# Editing an antibody against a Rhizobium DUF6894 protein

The target was a DUF6894 domain-containing protein from Rhizobium, possibly a single domain of it: MSTVARYVFNLITPSGGVNDFAKAYYPSLDDARAEALLVAQELMSRAANQGRDVSSYYIEICNEERRTLSVVTFKQACD

The starting binder was an antibody Fv: VH: EVTLKESGPALVKPTQTLTLTCTFSGFSLATTHMTAGWIRQPPGKALEWLANIWHDDEKVYNPSLKNRLTISKDTSKNQVVLTMTNMDPVDTATYYCARLRFSTFNVWGQGTMVTVSS VL: DIQMTQSPSSLSASVGDRVTITCLASEDIENDLAWYQQKPGKAPKLLIYAASTLASGVPSRFSGSGSGTDYTLTISSLQPEDFATYYCQQYVSLTFTFGGGTKVEIK

Co-folded model of the target and the binder:
């Protein structure tokens, strides 16, 4: 029996953020965190190419009730 | 850079079992948390999703293809494998493997054409 | 099972035209919608996800909009490389479904 759950990903910036940046099914919070880390790395790389510092950004991972389960900071994604 | 390549037979007879292999390059399935899926497309027709498999071996199948599909990983060969039983001429299609990110297919293989004919 | 109905099934347009493609879901899909572009003999390419977010490297002439059951892909000024077939996909459900496709042809 599949045990995947739906996670909500919010991108948080100093000026606000993007709610429901993504929603997707993963079998565990660890899998959801791993994907968020890869996305943060990609967004940091794009910003760096544009001369922008986004190291203060983070991805908030929530359940369907919008309760925070985990946070992946862009600093973690870099190093 | 992650790339995917499908391999398998070009011709299958009706009732036979199809086995397709998706070989990943650019990372290790053993150590990387990632999701893979299979999609097919009959000639001149729309895309049809078949199955997904997650890093921790959870699986989901298209319900309309009940009990005909099996998806698995062989991490020692860096491969994802799709098996489809009881092939029929209507199953003639190009079969794609793809990587999922946030439930969308962001990297696709080139596809492999499978013809089901007597 | 969530059905996705695309319209039109095909259209003819000229370079520079504004093109609009519609995708209708049989139930609320909560903006969990992707758009793909496919050229003949090639694999599909992701254009848009989350209904309106452009994928990496996708030109800004592509945009997505909509909510609930009604979604739209717009190409603001059609270019020669945009003649292709476009597919929508819902992923609100664990079991994904694609629309029937819209072929955009040169007039």
């Amino acid at each position: 029996m599949s045990t995947v759950a739906r996670y909500v990903f919010n991108l948080i910036t100093p000026s606000g953020g993007v709610n429901d940046f993504a929603k997707a099914y993963y079998p565990s919070l660890d899998d959801a965190r791993a994907e968020a880390l890869l996305v943060a790395q990609e967004l940091m790389s794009r910003a760096a190419n544009q001369g922008r510092d986004v190291s203060s950004y983070y991805i908030e991972i929530c359940n369907e009730e919008r309760r925070t389960l985990s946070v992946v900071t862009f600093k973690q994604a870099c190093d | 850079e992650v790339t995917l390549k499908e391999s398998g037979p070009a011709l299958v007879k009706p009732t036979q079992t199809l086995t397709l292999t998706c070989t990943f390059s650019g990372f290790s399935l053993a150590t990387t948390h990632m999701t893979a899926g299979w999609i097919r497309q009959p000639p001149g027709k729309a895309l049809e999703w078949l199955a997904n498999i997650w890093h921790d071996d959870e699986k989901v199948y298209n319900p309309s293809l009940k009990n005909r599909l099996t998806i698995s990983k062989d991490t020692s060969k860096n491969q994802v494998v799709l098996t489809m039983t009881n092939m029929d001429p209507v199953d003639t299609a190009t079969y794609y493997c793809a990587r999922l990110r946030f439930s969308t297919f962001n990297v696709w293989g080139q596809g492999t054409m499978v013809t089901v004919s007597s | 099972d969530i059905q996705m109905t695309q319209s039109p099934s095909s259209l003819s347009a000229s370079v520079g035209d504004r093109v609009t493609i519609t995708c209708l879901a049989s139930e609320d899909i909560e903006n969990d919608l992707a758009w793909y572009q496919q050229k003949p003999g090639k694999a599909p390419k992701l254009l848009i996800y989350a209904a309106s977010t452009l994928a990496s490297g996708v030109p800004s002439r592509f945009s997505g909009s909509g909510s609930g059951t009604d979604y739209t892909l717009t190409i603001s000024s059609l270019q020669p490389e945009d003649f292709a077939t476009y597919y929508c996909q819902q992923y609100v459900s664990l079991t994904f479904t694609f629309g029937g496709g819209t072929k955009v042809e040169i007039k």

The site combined a strand surface around target A22 to Y26, nearby loops carrying V4 and P27, and a helix bearing the acidic D31, E35 and E42. The heavy chain met all of these, while the light chain touched Y25 and paired with the basic R6 and K23.

Every structure and outcome here was computed rather than measured. Binder residues are marked heavy or light, and unmarked residues belong to the target. Numbering runs sequentially along each chain. Each variant was built on the baseline, the best design up to that point.

## 1. Heavy W54L and heavy R99G

Heavy W54, in CDR-H2, lay against V4, Y25, Y26 and P27 and hydrogen-bonded to the Y25 backbone. Heavy R99, in CDR-H3, only grazed E35 and L38. With leucine and glycine in their places, predicted binding fell sharply.

The complex could not be modelled with confidence. Losing the broad tryptophan ring was a plausible cause, though glycine may also have loosened CDR-H3.

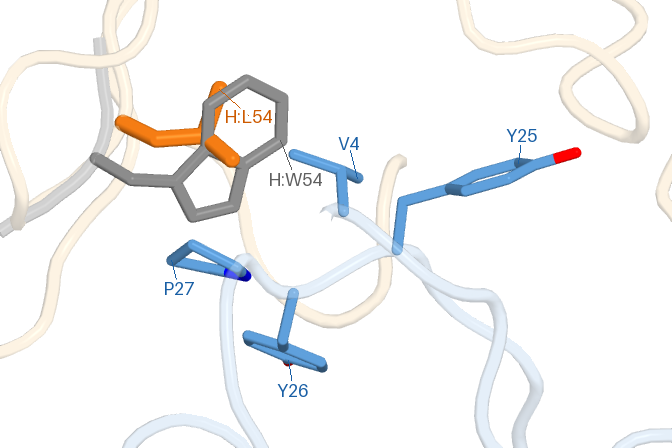
Heavy W54L beside target V4, Y25, Y26 and P27, with the old side chain gray, the new one orange and the target's residues blue. Throughout, dashed lines are the polar contacts of just the one model drawn; the text follows the consensus of the predictions, so the two can differ.

## 2. Heavy W54M and light S93A

The same tryptophan became methionine, and light S93, which brushed Y25 from CDR-L3, became alanine. The predicted consequence was weaker binding.

Methionine still reached V4, Y25 and P27 but lost Y26 and the hydrogen bond, and heavy F102 stopped packing against A24 and Y26. Light A93 still brushed Y25, so the missing ring seemed the likelier cause.

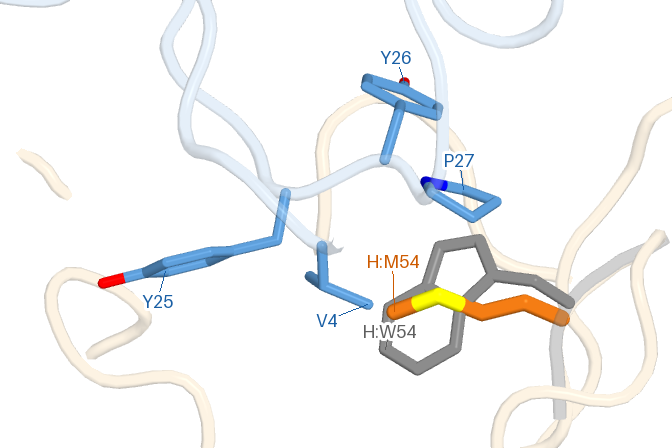
Heavy W54M with target V4, Y25, Y26 and P27.

## 3. Heavy E58L and heavy K59S

In CDR-H2, heavy E58 rested on S2 and P27, while heavy K59 made no lasting contact. The predicted call on this pair was little change in binding, and the baseline stayed.

Leucine settled against S2, T3 and V4, serine stayed clear of the target, and heavy F102 lost its packing with Y26. This edge of the site appeared tolerant of different side chains.

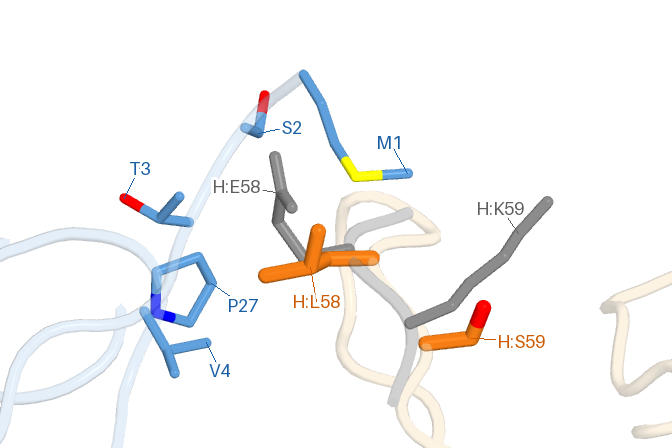
Heavy E58L and heavy K59S near target M1, S2, T3, V4 and P27.

## 4. Heavy S103R and light L94M

Heavy S103, in CDR-H3, sat against A24, and light L94, in CDR-L3, touched V4 and Y25. When both were replaced, predicted binding went far down.

No reliable model of the complex emerged. Arginine may have been too bulky for the serine's space, but its effect could not be separated from the methionine's.

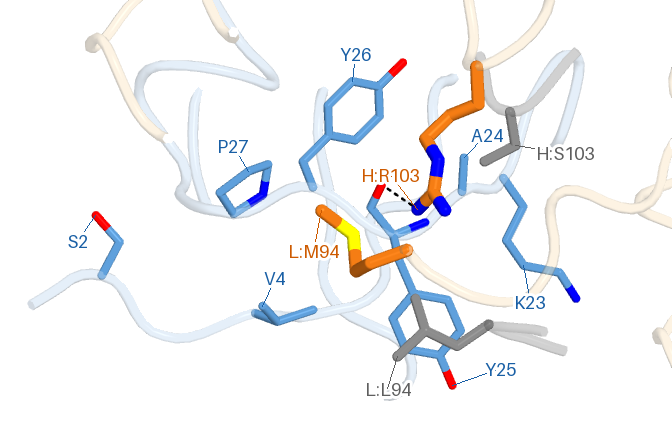
Heavy S103R and light L94M with target S2, V4 and K23 to P27.

## 5. Heavy M34V and heavy F102L

Heavy M34, in CDR-H1, had no stable contact. Heavy F102 reached from CDR-H3 between the strands and helix, touching F9, A22, A24, Y26, E35 and V39. The computed result was stronger binding, and both edits entered the baseline.

Leucine kept F9, A22, A24, E35 and the backbone hydrogen bond to Y26, while heavy R101 traded V39 for L38. A smaller hydrophobic side chain may have fitted more comfortably despite touching less, or valine may have helped from within the antibody.

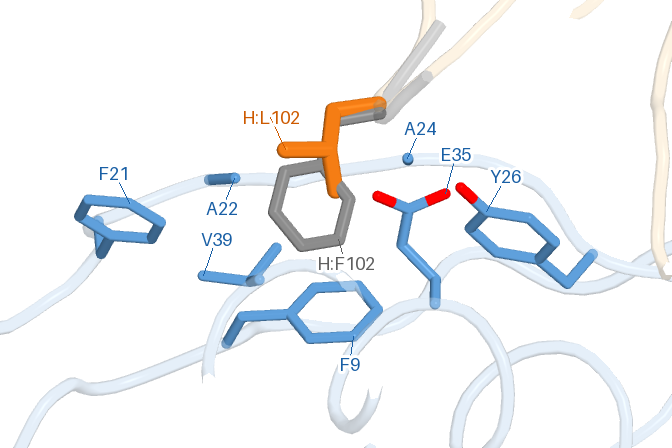
Heavy F102L among target F9, F21, A22, A24, Y26, E35 and V39.

## 6. Heavy S103R and light V92W

The serine beside A24 again became arginine, now alongside an edit to light V92, whose backbone hydrogen-bonded to Y25 from CDR-L3. With these edits, predicted binding dropped steeply.

Arginine reached A24 and Y26, hydrogen-bonding to the latter, and tryptophan lay against R6 and Y25 without the backbone bond. The binder shifted: heavy H33 lost D31 and A34, while heavy W54 and heavy H55 met D31. The added bulk probably pushed the antibody out of position.

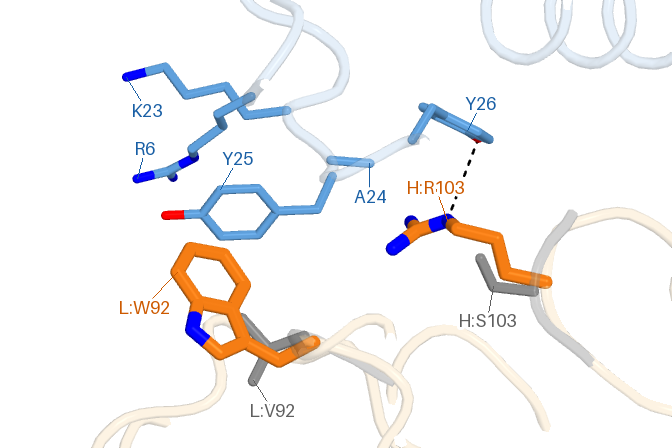
Heavy S103R and light V92W with target R6 and K23 to Y26, the old binder laid onto the new pose.

## 7. Heavy E58I and light D32Q

In this baseline, heavy E58 hydrogen-bonded to T3 and touched P27. Light D32, in CDR-L1, formed salt bridges with R6 and K23. The predicted consequence was much weaker binding.

Isoleucine contacted S2, V4 and P27. Glutamine bonded to the K23 backbone but could not keep the salt bridges, and light E30 lost its own bond to K23. Losing charge pairs with none to replace them may have hurt, though neither edit was tested alone.

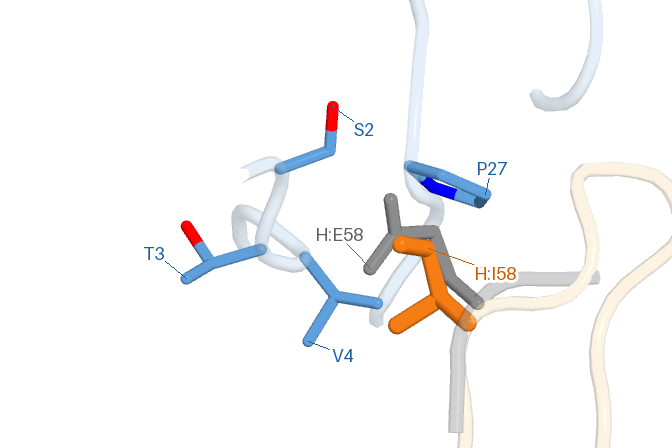
Heavy E58I beside target S2, T3, V4 and P27.

## 8. Heavy H33R and heavy E58S

Heavy H33, in CDR-H1, hydrogen-bonded to D31 and leaned on A34, while heavy E58 met T3 and P27. Here the prediction was enhanced binding, and both edits were carried forward.

Arginine formed a salt bridge with D31, heavy H55 gained a hydrogen bond to the same aspartate, and serine only skimmed the target. A full positive charge likely suited the acidic helix, although removing the glutamate could also have contributed.

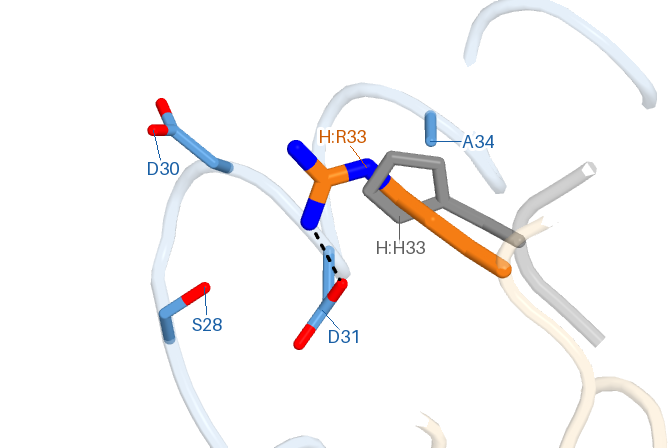
Heavy H33R with target S28, D30, D31 and A34.

## 9. Heavy R101K and light E30Y

Heavy R101, in CDR-H3, formed salt bridges with E35 and E42 and touched L38. Light E30, in CDR-L1, paired with R6 and bonded to K23 through its backbone. Making both edits sent predicted binding far down.

Lysine kept the E42 bridge but lost the one to E35, and tyrosine gave up R6. Heavy L102 also lost A24, and heavy S103 lost a hydrogen bond to the Y25 backbone. Arginine's broad charged tip may span the glutamates better than lysine can, but either lost bridge could have mattered.

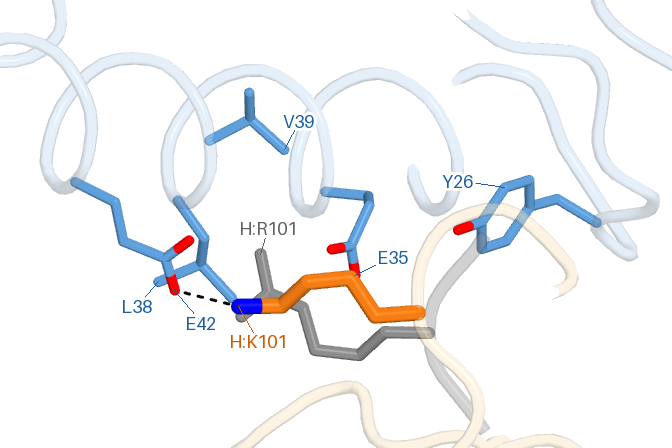
Heavy R101K with target Y26, E35, L38, V39 and E42.

## 10. Heavy N106A

Heavy N106, in CDR-H3, had no persistent contact with the target. Trimming it to alanine strengthened predicted binding, and the edit joined the baseline.

Alanine made no steady contact either. Elsewhere, heavy R33 gained A34 and heavy H55 lost its bond to D31. These contacts did not explain the gain, which may have come through the loop's shape.

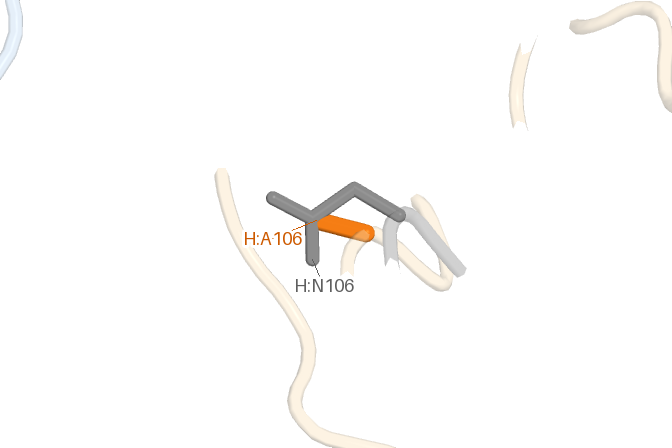
Heavy N106A, with no target residue close enough to be drawn.

## 11. Light Y49M

Light Y49, a framework residue, lay just within reach of F21. The predicted call on methionine was essentially unchanged binding, and the edit was not kept.

Methionine only grazed F21 and A22, suggesting that this position contributed little.

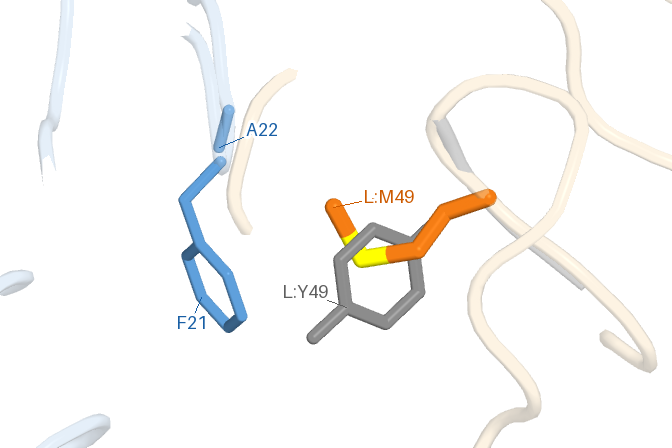
Light Y49M near target F21 and A22.

## 12. Heavy R33H and heavy R101G

Both arginines faced the helix. Heavy R33 touched D30 and A34 and paired with D31, while heavy R101 bridged E35 and E42. Without them, predicted binding fell a long way.

Histidine kept the packing but offered D31 a hydrogen bond in place of the salt bridge. Glycine scarcely reached the target, and heavy L102 lost A24. Heavy R99 picked up a bridge to E35, apparently too little to replace the lost positive charges.

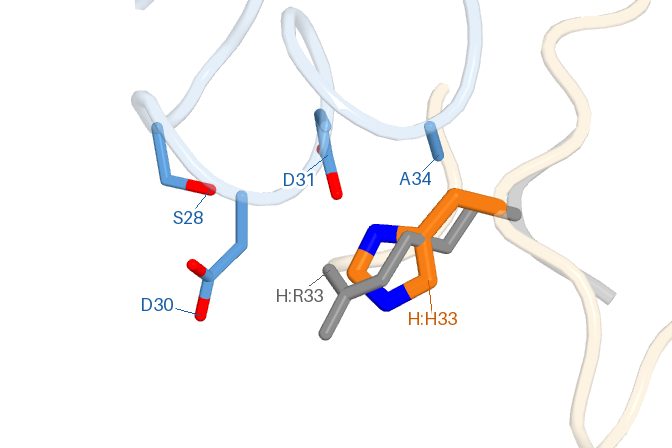
Heavy R33H with target S28, D30, D31 and A34.

## 13. Heavy R33K and light V92N

The arginine paired with D31 became lysine, and the valine whose backbone bonded to Y25 became asparagine. The modelled consequence was roughly preserved binding, so the baseline stood.

Both new residues kept the old contacts. Either positive side chain seemed to satisfy D31, and a backbone hydrogen bond need not depend on a particular side chain.

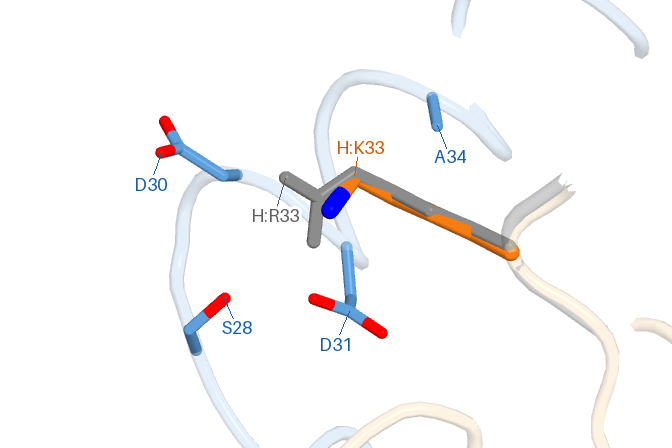
Heavy R33K with target S28, D30, D31 and A34.

## 14. Heavy R101Y and heavy L102M

Heavy R101 held E35 and E42, and heavy L102 nestled against F9, A22, A24 and E35. The prediction for replacing these neighbors was greatly reduced binding.

Tyrosine touched V39 and hydrogen-bonded to E42, but the salt bridges were gone. Methionine kept much of the packing without the backbone bond to Y26, and heavy W54 lost Y26 too. The missing charge was a likely contributor, though not an isolated one.

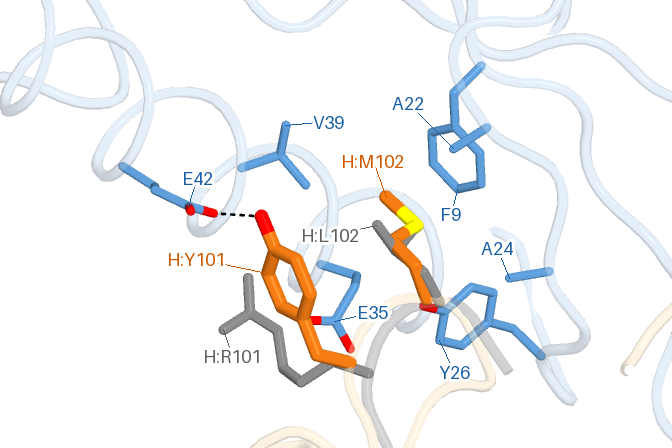
Heavy R101Y and heavy L102M among target F9, A22, A24, Y26, E35, V39 and E42.

## 15. Light D32T

Light D32 formed salt bridges with R6 and K23. With threonine there, predicted binding stayed about level, and the baseline was retained.

Threonine still touched K23 but lost both bridges, while light E30 swapped its backbone bond to K23 for a salt bridge. That compensation, absent from the variant with light D32Q, may explain why the aspartate was dispensable here.

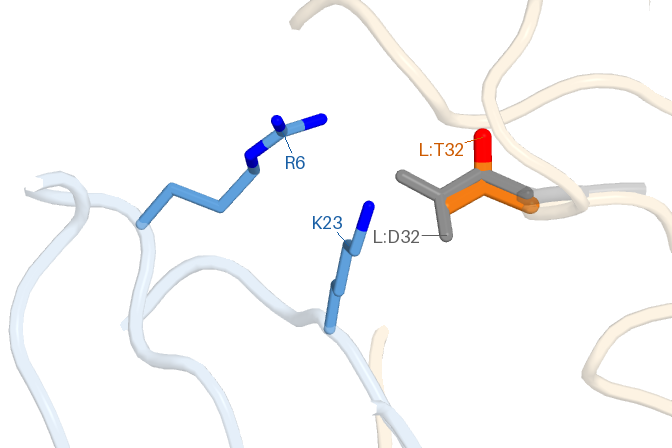
Light D32T beside target R6 and K23.

## 16. Light Y49V and light S56Y

Light Y49 brushed F21, and light S56, in CDR-L2, brushed R46. The computed result was about the same binding, and neither edit was kept.

Valine fell out of steady contact, while tyrosine lay against R46. These peripheral changes may have been minor, or may have cancelled out.

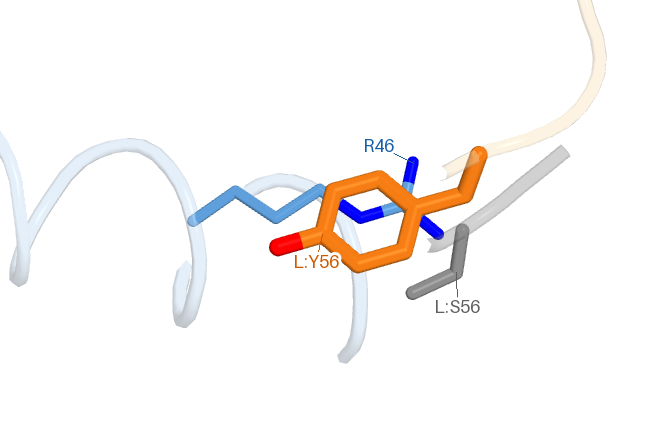
Light S56Y beside target R46.

## 17. Heavy D56T and heavy S103R

Heavy D56, in CDR-H2, rested on P27. Heavy S103 touched A24 and hydrogen-bonded to the Y25 backbone. The predicted call was far weaker binding.

The binder shifted. Threonine met D30 and bonded to D31, while heavy R33 lost both residues. The new arginine lay against A24 and Y26 without the serine's bond. Every variant containing heavy S103R fared far worse, which pointed to crowding, although that edit was never made alone.

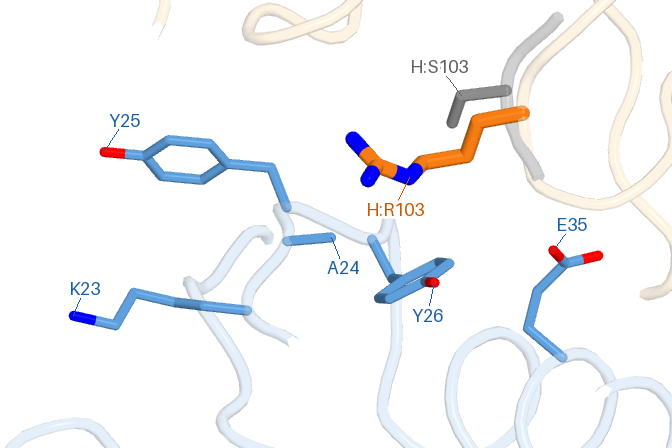
Heavy S103R with target K23 to Y26 and E35, the old binder laid onto the new pose.

## The final design

The best design overall was variant 10: VH: EVTLKESGPALVKPTQTLTLTCTFSGFSLATTRVTAGWIRQPPGKALEWLANIWHDDSKVYNPSLKNRLTISKDTSKNQVVLTMTNMDPVDTATYYCARLRLSTFAVWGQGTMVTVSS VL: DIQMTQSPSSLSASVGDRVTITCLASEDIENDLAWYQQKPGKAPKLLIYAASTLASGVPSRFSGSGSGTDYTLTISSLQPEDFATYYCQQYVSLTFTFGGGTKVEIK

It carried H33R, M34V, E58S, F102L and N106A, all in the heavy chain. Its interface was modelled with confidence, and its predicted binding was far better than the start's.

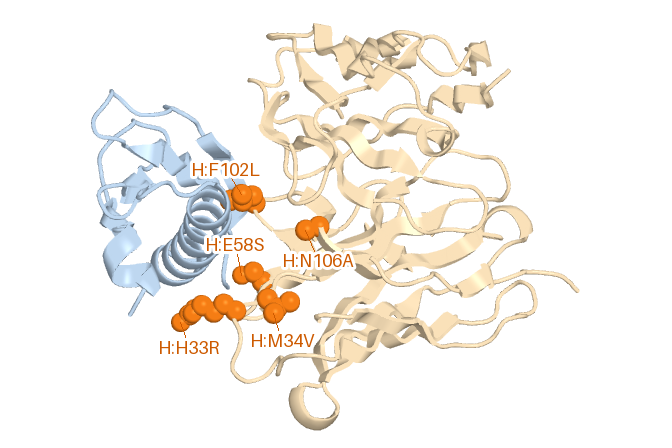
The final complex, with the target pale blue, the binder pale orange and the side chains that differ from the start as orange spheres.

## What this target wants

Along the acidic helix, the predictions favored positive charge: arginine or lysine at heavy 33 for D31, and arginine at heavy 101 for E35 and E42. Across the strands and nearby loops, they favored tryptophan at heavy 54, a compact hydrophobic leucine at heavy 102 and a small serine at heavy 103. Alanine at heavy 106 helped without steady contact.

In the light chain, the favored design kept leucine at 94 against V4 and Y25, a backbone bond from 92 to Y25, and acidic residues facing R6 and K23, though light 32 accepted threonine. Light 49, light 56 and, less certainly, heavy 58 looked permissive.

The predictions argued against shrinking heavy W54, replacing heavy R101 even with lysine, or adding bulk at heavy 103. Because most edits came in pairs, these preferences remain inferences about individual positions.